The starting design is an antibody Fv modelled against the MmcQ protein from Bacillota. Its heavy chain sits over the beginning of one target helix, while its light chain reaches across to a neighbouring helix.

Target sequence: MERKELLAYIEQKYQVQAEYLWQKFPTYAVFRQQANRKWFALVMTVPAAKLGLSGQGSEELLNVKLDPELVGLLKQMPGFLPAYHMNKATWISIRLKQIAAEQIKDLLAQSYDLTQK

Starting design: VH: QVQLVQSGAEVKKPGASVKVSCKASGYTYTDDVFHWVRQAPGQGLEWMGRIFFGIPNTKYAPRLQDRVTMTRDTSTSTVYMELSSLRSEDTAVYYCARDIVSRGEYMHVWGQGTTVTVSS VL: DVVMTQSPLSLPVTLGQPASISCKSSQSGSELLSKLLLNWFQQRPGQSPRRLIYKASNLASGVPDRFSGSGSGTDFTLKISRVEAEDVGVYYCMQGRHVPYTFGQGTRLEIK

Predicted starting complex, target first:
């Protein structure tokens, strides 16, 4: 799933706008619940080297909040990383180019539902 | 059951509460998860809820959430399930089960079960 | 609630013959998550349940290799290649994705 497609999907599906909170990191797009302002998604472009990955270039990442049971299982699977810059017990990083769009949308829905409270 | 030892059988009257314990022998880890599952006589298995041992994270089956409380004591490696406002349909064997989330081993070890009988 | 439907509910089998148990979920999310959180349990008469299969197809420690699991999405299968006397009991599938976690009704395996 491409970054631009993902941003548009989140804004349309959940009726929210991306917030860019850091001048130093202009690709970091935060999405918040309307009512309680909790973060439910963070979209980032990150150099592969900073993730401990081989190769050159950048990774397009989506961070979502999930149940800790699911985080523990998913971090063992290809296409998932320990959460970049967030609590690693409750957040996970998804490599957008390695995970199917249907699965990304499902995990987004779980993060949205978990953070409504 | 070698690694999980539950408290003994209980007989209760309707309207009372019961608290069942499940003690883990050996190591417990922050990401250990303990589930409670019950089985009414001649019936299948019903998941009641689960509690993380080292993280304040608990989930209950919605139809039990107003009557069930799960707690843990890290100093004794023990988890507890308390069910209040007991009814005759709560008569069951109550099992605890432990999984190791970091290894993907769901309900890896089961306790021996605790029989709870609710009768007038 | 996600309903896990097992078939058959009663399974009489001749010793040494194969057995197969179906488990169908009323809901699926992504194929990966459904498979990741699908488990099989065996309960022998008078005993606590024991885990047979996790992640739909992985044998639990100490489970004989005559047991196997397969499937994805909504359809999962437990197979015993050659039934032995010790296999008598009730078999449950369970989904661990959606709260409440739910078991199938159970399949009672008996020797004919």
């Amino acid at each position: 799933m491409e970054r631009k497609e993902l941003l548009a999907y989140i804004e349309q599906k959940y009726q929210v706008q991306a917030e860019y909170l850091w001048q130093k990191f202009p690709t970091y797009a935060v999405f918040r619940q309307q009512a309680n302002r909790k973060w439910f998604a963070l979209v980032m472009t990150v150099p592969a080297a900073k993730l401990g990955l081989s190769g050159q270039g950048s990774e397009e990442l989506l961070n979502v909040k999930l149940d800790p049971e699911l985080v523990g299982l998913l971090k063992q699977m290809p296409g998932f990383l320990p959460a970049y810059h967030m609590n690693k017990a409750t957040w996970i990083s998804i490599r957008l180019k390695q995970i199917a769009a249907e699965q990304i949308k499902d995990l987004l829905a779980q993060s949205y539902d978990l953070t409504q409270k | 059951q070698v690694q999980l030892v539950q408290s003994g059988a209980e007989v209760k009257k309707p309207g009372a509460s019961v608290k069942v314990s499940c003690k883990a022998s050996g190591y417990t880890y922050t990401d250990d998860v303990f589930h409670w599952v019950r089985q009414a006589p001649g019936q299948g298995l019903e998941w009641m809820g689960r509690i993380f041992f080292g993280i304040p994270n608990t989930k209950y089956a919605p139809r039990l959430q107003d009557r069930v409380t799960m707690t843990r004591d890290t100093s004794t490696s023990t988890v507890y399930m308390e069910l209040s406002s007991l009814r005759s349909e709560d008569t069951a064997v109550y099992y605890c089960a432990r999984d190791i989330v970091s290894r993907g081993e769901y309900m890896h070890v089961w306790g021996q079960g605790t029989t709870v009988t609710v009768s007038s | 609630d996600v309903v896990m439907t097992q078939s058959p509910l009663s399974l009489p089998v001749t010793l040494g013959q194969p057995a197969s148990i179906s488990c169908k979920s009323s809901q699926s999310g992504s194929e990966l998550l459904s498979k990741l959180l699908l488990n099989w349990f065996q309960q022998r008469p008078g005993q606590s349940p024991r885990r047979l299969i996790y992640k739909a197809s992985n044998l639990a420690s100490g489970v004989p290799d005559r047991f196997s699991g397969s499937g994805s999405g909504t359809d999962f299968t437990l197979k015993i290649s050659r039934v032995e006397a010790e296999d008598v009991g009730v078999y449950y599938c369970m989904q661990g994705r959606h709260v409440p976690y739910t078991f199938g009704q159970g399949t009672r395996l008996e020797i004919k």

All structures and binding outcomes described here come from computation, and none has been measured. Residues are numbered sequentially along each chain, without an antibody numbering scheme.

Target Glu69 is surrounded by the binder. Heavy-chain Val33, Phe52 and Val101 pack against it, heavy-chain Arg50 forms a salt bridge with it, light-chain Tyr101 hydrogen-bonds to it, and heavy-chain Asp99 places a like charge nearby. Leucines of CDR-L1 cover target Leu73, Leu74, Phe80 and Leu107. Each trial modifies the best design so far, termed the incumbent, and is compared with it.

Trial 1 makes light-chain R97Y in CDR-L3, replacing an arginine that forms a salt bridge with target Asp106. Our calculations indicate that the substitution disfavors complex formation. The variant cannot be placed reliably on the target, so its contacts are unknown. A neutral aromatic ring cannot supply the lost charge pair, on which the starting design plausibly depends.

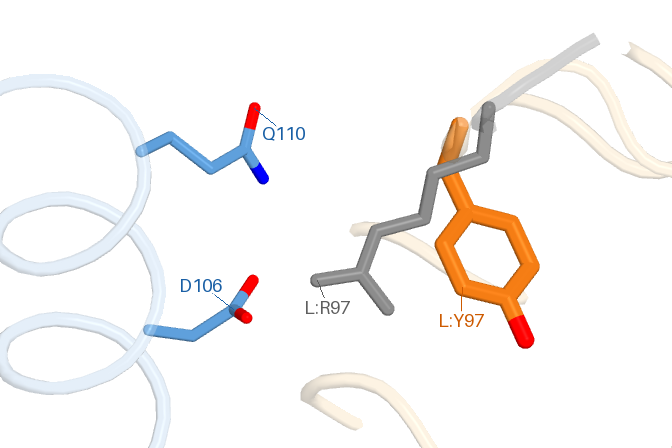
Light-chain R97Y beside target Asp106 and Gln110, with the old side chain in gray, the new one in orange and target residues in blue. Here and below, any dashes link polar atoms that lie close in one sampled model; the description keeps to bonds found in a majority of the models.

Trial 2 makes light-chain L33Q in CDR-L1, where the leucine rests against target Leu107. Owing to this substitution, the predicted interaction is undermined. No dependable binding geometry emerges. Glutamine is close to leucine in size but ends in a polar amide, which is probably a poor partner for an aliphatic surface.

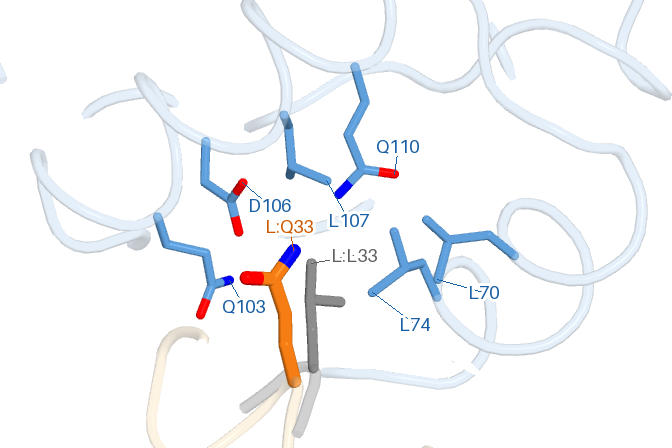
Light-chain L33Q, superposed near target Leu70, Leu74 and Leu107.

Trial 3 combines light-chain S30T, L33F and L37I, whose original residues touch target Gln103, Leu107 and Leu73, respectively. The predicted call for this set is reduced binding. The arrangement of the complex is uncertain. Added β-branching and a bulky ring may disturb the fit of CDR-L1, although their effects cannot be separated.

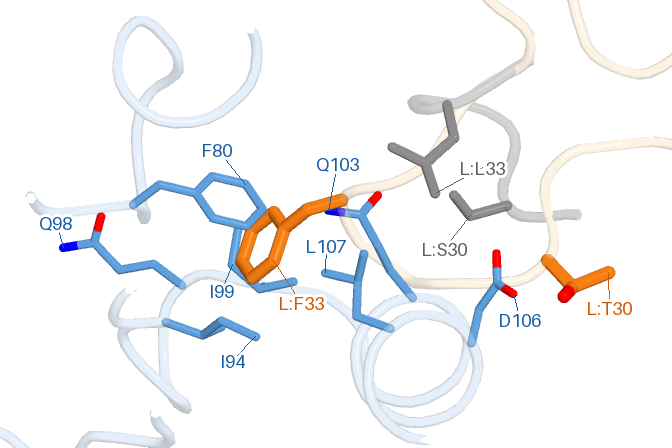
Light-chain L33F and S30T, superposed near target Phe80, Gln103, Asp106 and Leu107.

Trial 4 introduces light-chain S30A, R97I and Y101N. The serine lies against target Gln103, the arginine pairs with target Asp106, and the tyrosine hydrogen-bonds to target Glu69. Our calculations indicate that the combination disfavors association. The model offers no trustworthy placement, and removing several polar groups at once is a possible cause.

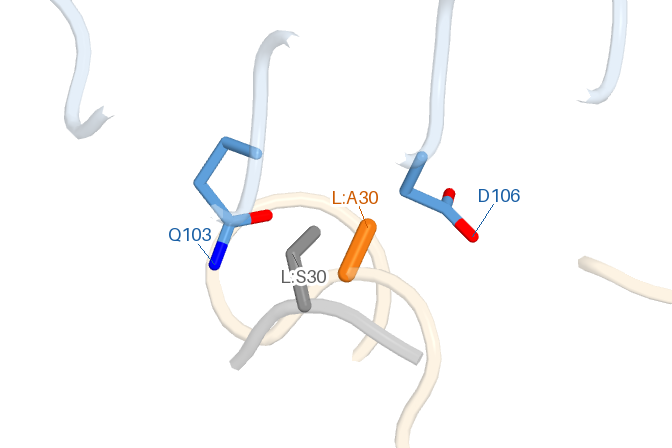
Light-chain S30A beside target Gln103 and Asp106.

Trial 5 joins heavy-chain S102G and G104Y in CDR-H3 with light-chain R97N. The serine makes a backbone hydrogen bond to target Gln76, the glycine grazes target Leu73 and Gln76, and the arginine bridges to target Asp106. With these substitutions, the modelled interaction is weakened. New contacts cannot be assigned. Besides the lost charge, moving a glycine within CDR-H3 may change the conformations open to that loop.

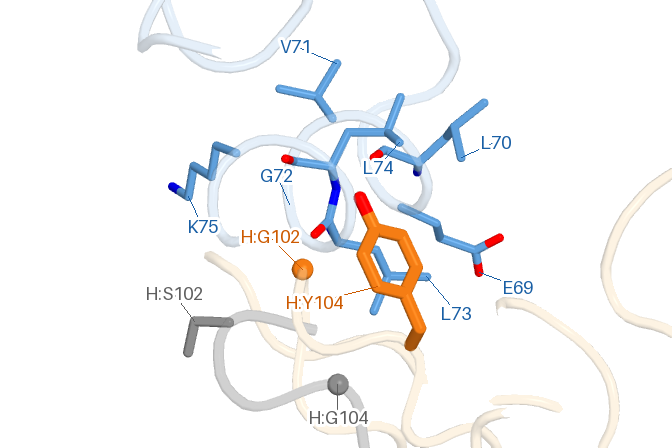
Heavy-chain G104Y and S102G, superposed along target residues Glu69 to Lys75.

Trial 6 makes light-chain Y101H alone, replacing the tyrosine that hydrogen-bonds to target Glu69. The predicted call is essentially unchanged binding, and the starting design remains the incumbent. The histidine holds no persistent contact, while light-chain Leu33 gains packing against target Leu70. The tyrosine's hydrogen bond therefore appears dispensable, or else is offset by the new packing.

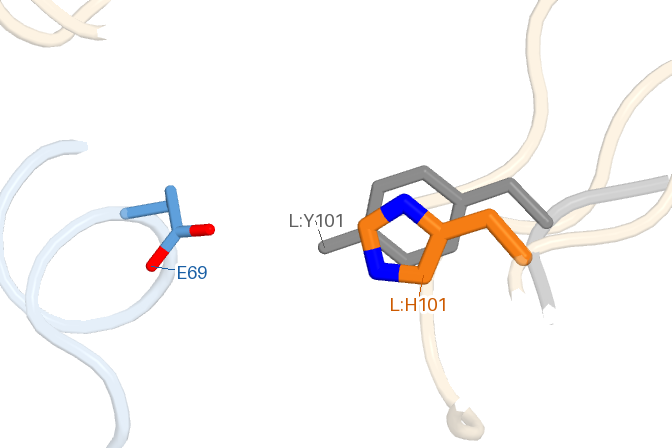
Light-chain Y101H beside target Glu69.

Trial 7 pairs heavy-chain F52L in CDR-H2 with light-chain Y101V. The phenylalanine lies against target Pro68 and Glu69, and the tyrosine bonds to the same glutamate. Our calculations indicate that the pair disfavors complex formation. The variant has no well-defined position on the target. Aromatic rings stack well on proline, so loss of the phenylalanine is a reasonable suspect, but valine may also be less acceptable than histidine at light-chain position 101.

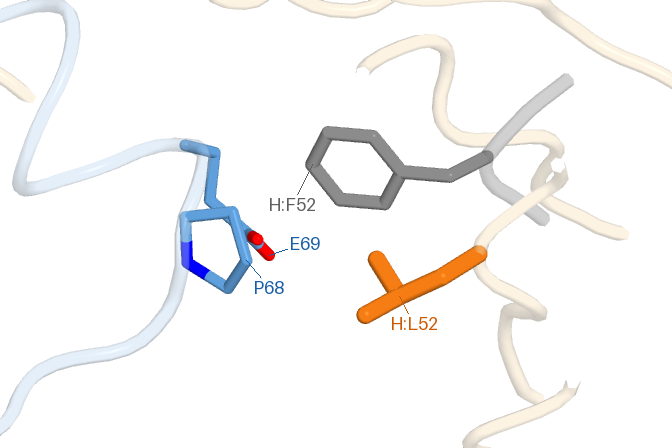
Heavy-chain F52L beside target Pro68 and Glu69.

Trial 8 makes light-chain L32W in CDR-L1, where the leucine contacts target Phe80 and Gln103. Due to this substitution, the predicted interaction is reinforced, and the variant becomes the incumbent. Tryptophan keeps those partners and also reaches target Leu74, Met77 and Leu107. Its broad indole probably fills the hydrophobic surface between the helices more completely. The gain comes despite the loss of light-chain contacts elsewhere: Ser30 leaves target Gln103, Leu37 leaves target Leu73, and Arg97 gives up its salt bridge with target Asp106.

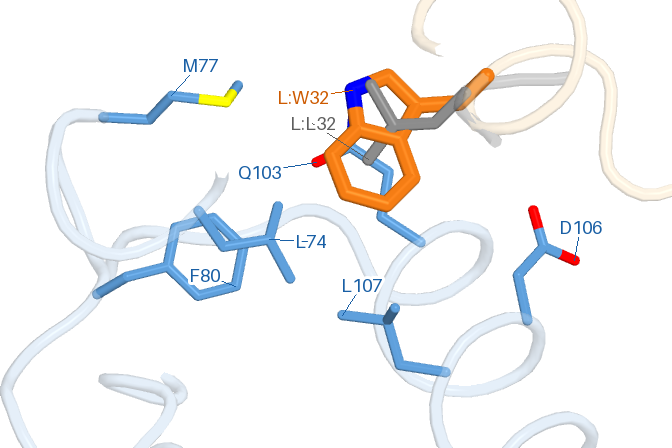
Light-chain L32W, superposed among target Leu74, Met77, Phe80, Gln103 and Leu107.

Trial 9 introduces heavy-chain D99S and Y106Q in CDR-H3. Neither original residue contacts the target consistently in the incumbent, although the aspartate lies near target Glu69 in the starting design. The predicted call is enhanced binding, and both substitutions are carried forward. The new glutamine hydrogen-bonds to target Glu69, which the serine only brushes. Removing a nearby negative charge and adding a donor should both suit a carboxylate, but the trial does not separate them. In the light chain, Trp32 gains a hydrogen bond to target Asp106 and Leu37 returns to target Leu73, while packing lapses between Ser30 and target Asp106, Trp32 and target Phe80, and Leu33 and target Leu107.

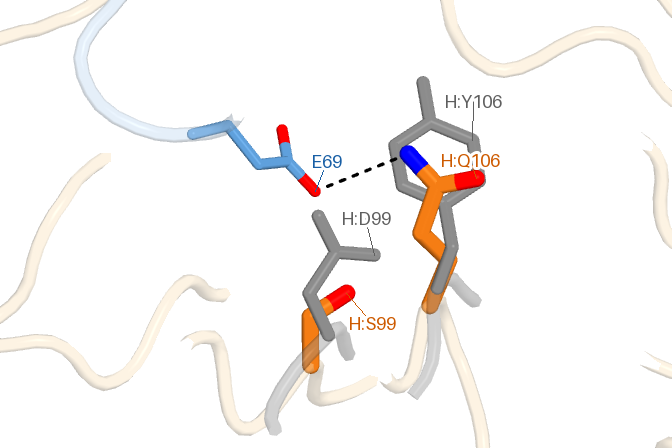
Heavy-chain Y106Q and D99S beside target Glu69.

Trial 10 combines heavy-chain R103V, at a CDR-H3 arginine with no stable target partner, and light-chain L33I, at the leucine now resting on target Leu70. As a result of the pair, the computed interaction is undermined, and the incumbent stands. The valine makes a backbone hydrogen bond to target Gln76 and the isoleucine still meets target Leu70, so the contacts do not explain the decline.

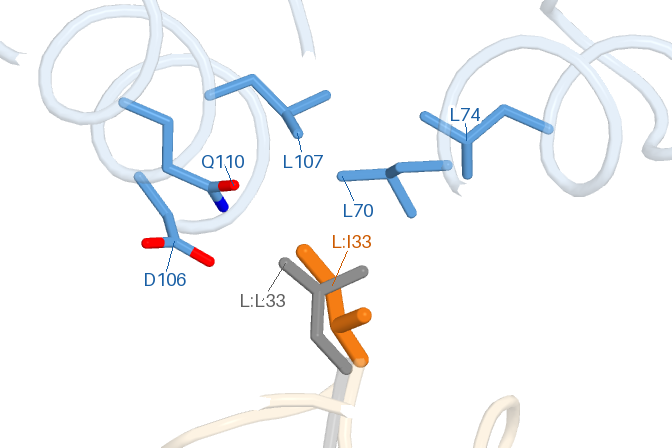
Light-chain L33I beside target Leu70, Leu74, Leu107 and Gln110.

Trial 11 makes heavy-chain H35R, N57L and S102N. The CDR-H1 histidine lightly touches target Glu69, the CDR-H2 asparagine packs against target Pro68, and the serine has its backbone hydrogen bond to target Gln76. Our calculations indicate that the set disfavors binding. The new arginine forms a salt bridge with target Glu69, but heavy-chain Arg50 loses its own. The leucine finds no lasting partner, and the new asparagine merely skims target Gly72. Heavy-chain Ile55 also leaves target Pro68, and light-chain Leu37 leaves target Leu73. The variant seems to trade one salt bridge for another while shedding the surrounding contacts.

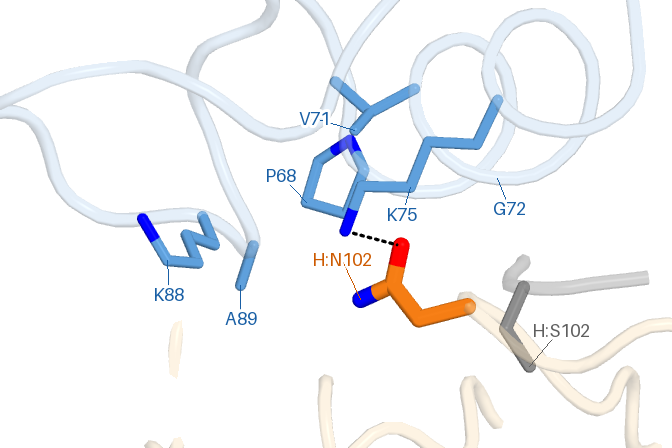
Heavy-chain S102N, superposed near target Val71, Gly72 and Lys75.

Trial 12 combines heavy-chain Y29F and V101P with light-chain W32F. The CDR-H1 tyrosine has no regular contact, and the valine packs against target Glu69 and Gly72. The tryptophan covers target Leu74, Gln103 and Leu107 and hydrogen-bonds to target Asp106. The predicted call is greatly reduced binding. No credible bound arrangement is obtained. Phenylalanine lacks the reach and the NH donor of indole, and proline may distort CDR-H3, so either could contribute.

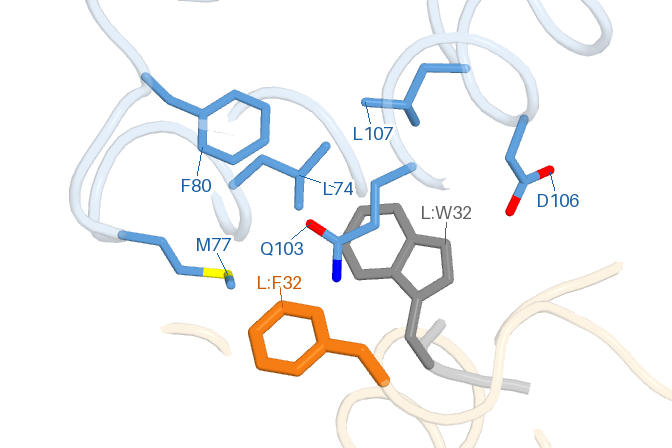
Light-chain W32F, superposed among target Leu74, Met77, Phe80, Gln103, Asp106 and Leu107.

Trial 13 combines heavy-chain S102R with light-chain W32F and L33F. It replaces the serine bonded through the backbone to target Gln76, the same tryptophan between the helices, and the leucine on target Leu70. Owing to these substitutions, the modelled interaction is severely undermined. The contacts are again unresolved. Adjacent phenylalanines may fit the hydrophobic surface poorly, and the long arginine may be hard to accommodate, but no single cause is isolated.

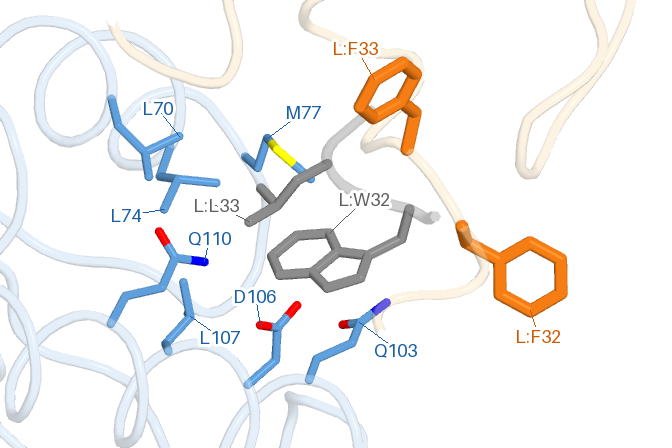
Light-chain W32F and L33F, superposed near target Leu70, Leu74, Met77 and Leu107.

Trial 14 makes heavy-chain K59H in CDR-H2, where the lysine has only a glancing contact with target Asp67. Our calculations indicate that the substitution is about neutral toward complex formation, and it is not retained. The histidine does not engage the target steadily. Heavy-chain His35 and Ser99 gain hydrogen bonds to target Glu69, and light-chain Ser30 packs against target Asp106, whereas heavy-chain Ile55 and Asn57 withdraw from target Pro68. These shifts may roughly cancel.

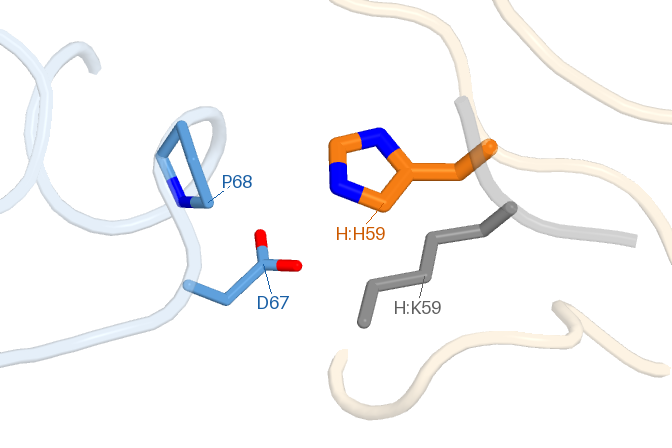
Heavy-chain K59H beside target Asp67 and Pro68.

Trial 15 introduces heavy-chain V33A and I55L with light-chain R97L. The CDR-H1 valine now only grazes target Glu69, the CDR-H2 isoleucine rests on target Pro68, and the arginine has marginal contact with target Asp106 and Gln110. The predicted call is greatly enhanced binding, and the variant becomes the incumbent. Heavy-chain Ala33 packs against target Glu69, heavy-chain Leu55 spans target Pro68 and Ala89, and light-chain Leu97 just reaches target Gln110. Heavy-chain His35 and Ser99 gain hydrogen bonds to the glutamate, and light-chain Trp32 recovers target Phe80. Meanwhile, heavy-chain Val101 leaves target Gly72, and light-chain Ser30 and Trp32 lose hydrogen bonds to target Asp106. The smaller alanine may let the glutamate settle among its donors, though credit belongs to the set. Light-chain Arg97 is probably replaceable here, unlike in trial 1, because its salt bridge is already gone.

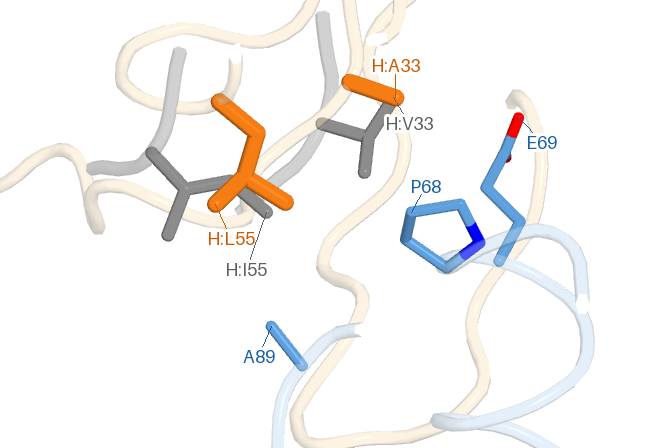
Heavy-chain I55L and V33A beside target Pro68, Glu69 and Ala89.

The design from trial 15 is the best overall, with a confidently modelled interface and far better predicted binding than the start. It carries heavy-chain V33A, I55L, D99S and Y106Q, together with light-chain L32W and R97L.

Final design: VH: QVQLVQSGAEVKKPGASVKVSCKASGYTYTDDAFHWVRQAPGQGLEWMGRIFFGLPNTKYAPRLQDRVTMTRDTSTSTVYMELSSLRSEDTAVYYCARSIVSRGEQMHVWGQGTTVTVSS VL: DVVMTQSPLSLPVTLGQPASISCKSSQSGSEWLSKLLLNWFQQRPGQSPRRLIYKASNLASGVPDRFSGSGSGTDFTLKISRVEAEDVGVYYCMQGLHVPYTFGQGTRLEIK

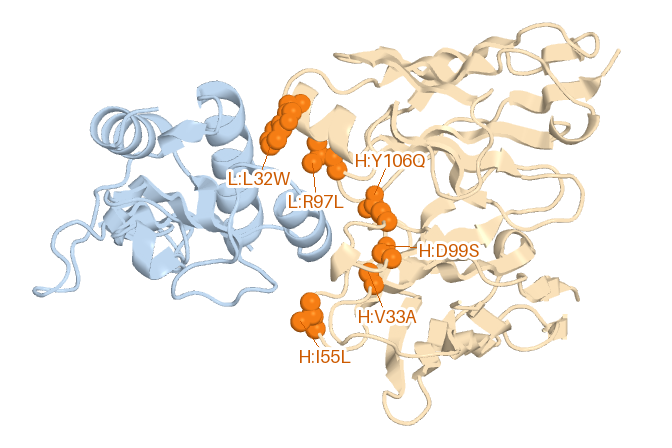
The whole final complex, with the target in pale blue, the binder in pale orange and side chains that differ from the start as orange spheres.

The predictions favor a binder that engages two regions of this target. One is the hydrophobic surface between the helices, which suits a large aromatic side chain at light-chain position 32. Tryptophan there covers target Leu74, Met77, Phe80 and Leu107, and is the only improvement traced to a single substitution. Light-chain Leu33, Leu36 and Leu37 complete the nonpolar cover, reaching target Leu70, Met77 and Leu73, respectively.

The other is target Glu69, where the favored design supplies a positive charge from heavy-chain Arg50, hydrogen bonds from heavy-chain His35 and Ser99, and close packing from heavy-chain Ala33 and Val101. Beside it, heavy-chain Phe52, Leu55 and Asn57 enclose target Pro68, and heavy-chain Ser102 keeps a backbone hydrogen bond to target Gln76.

The predictions argue against polar glutamine at light-chain position 33, and against replacing light-chain Arg97 while it still pairs with target Asp106. More tentatively, since the evidence comes from combined substitutions, they disfavor shrinking light-chain Trp32, reshaping light-chain Leu33, replacing heavy-chain Phe52 or Ser102, placing proline at heavy-chain position 101, and having an acid or a second arginine next to target Glu69.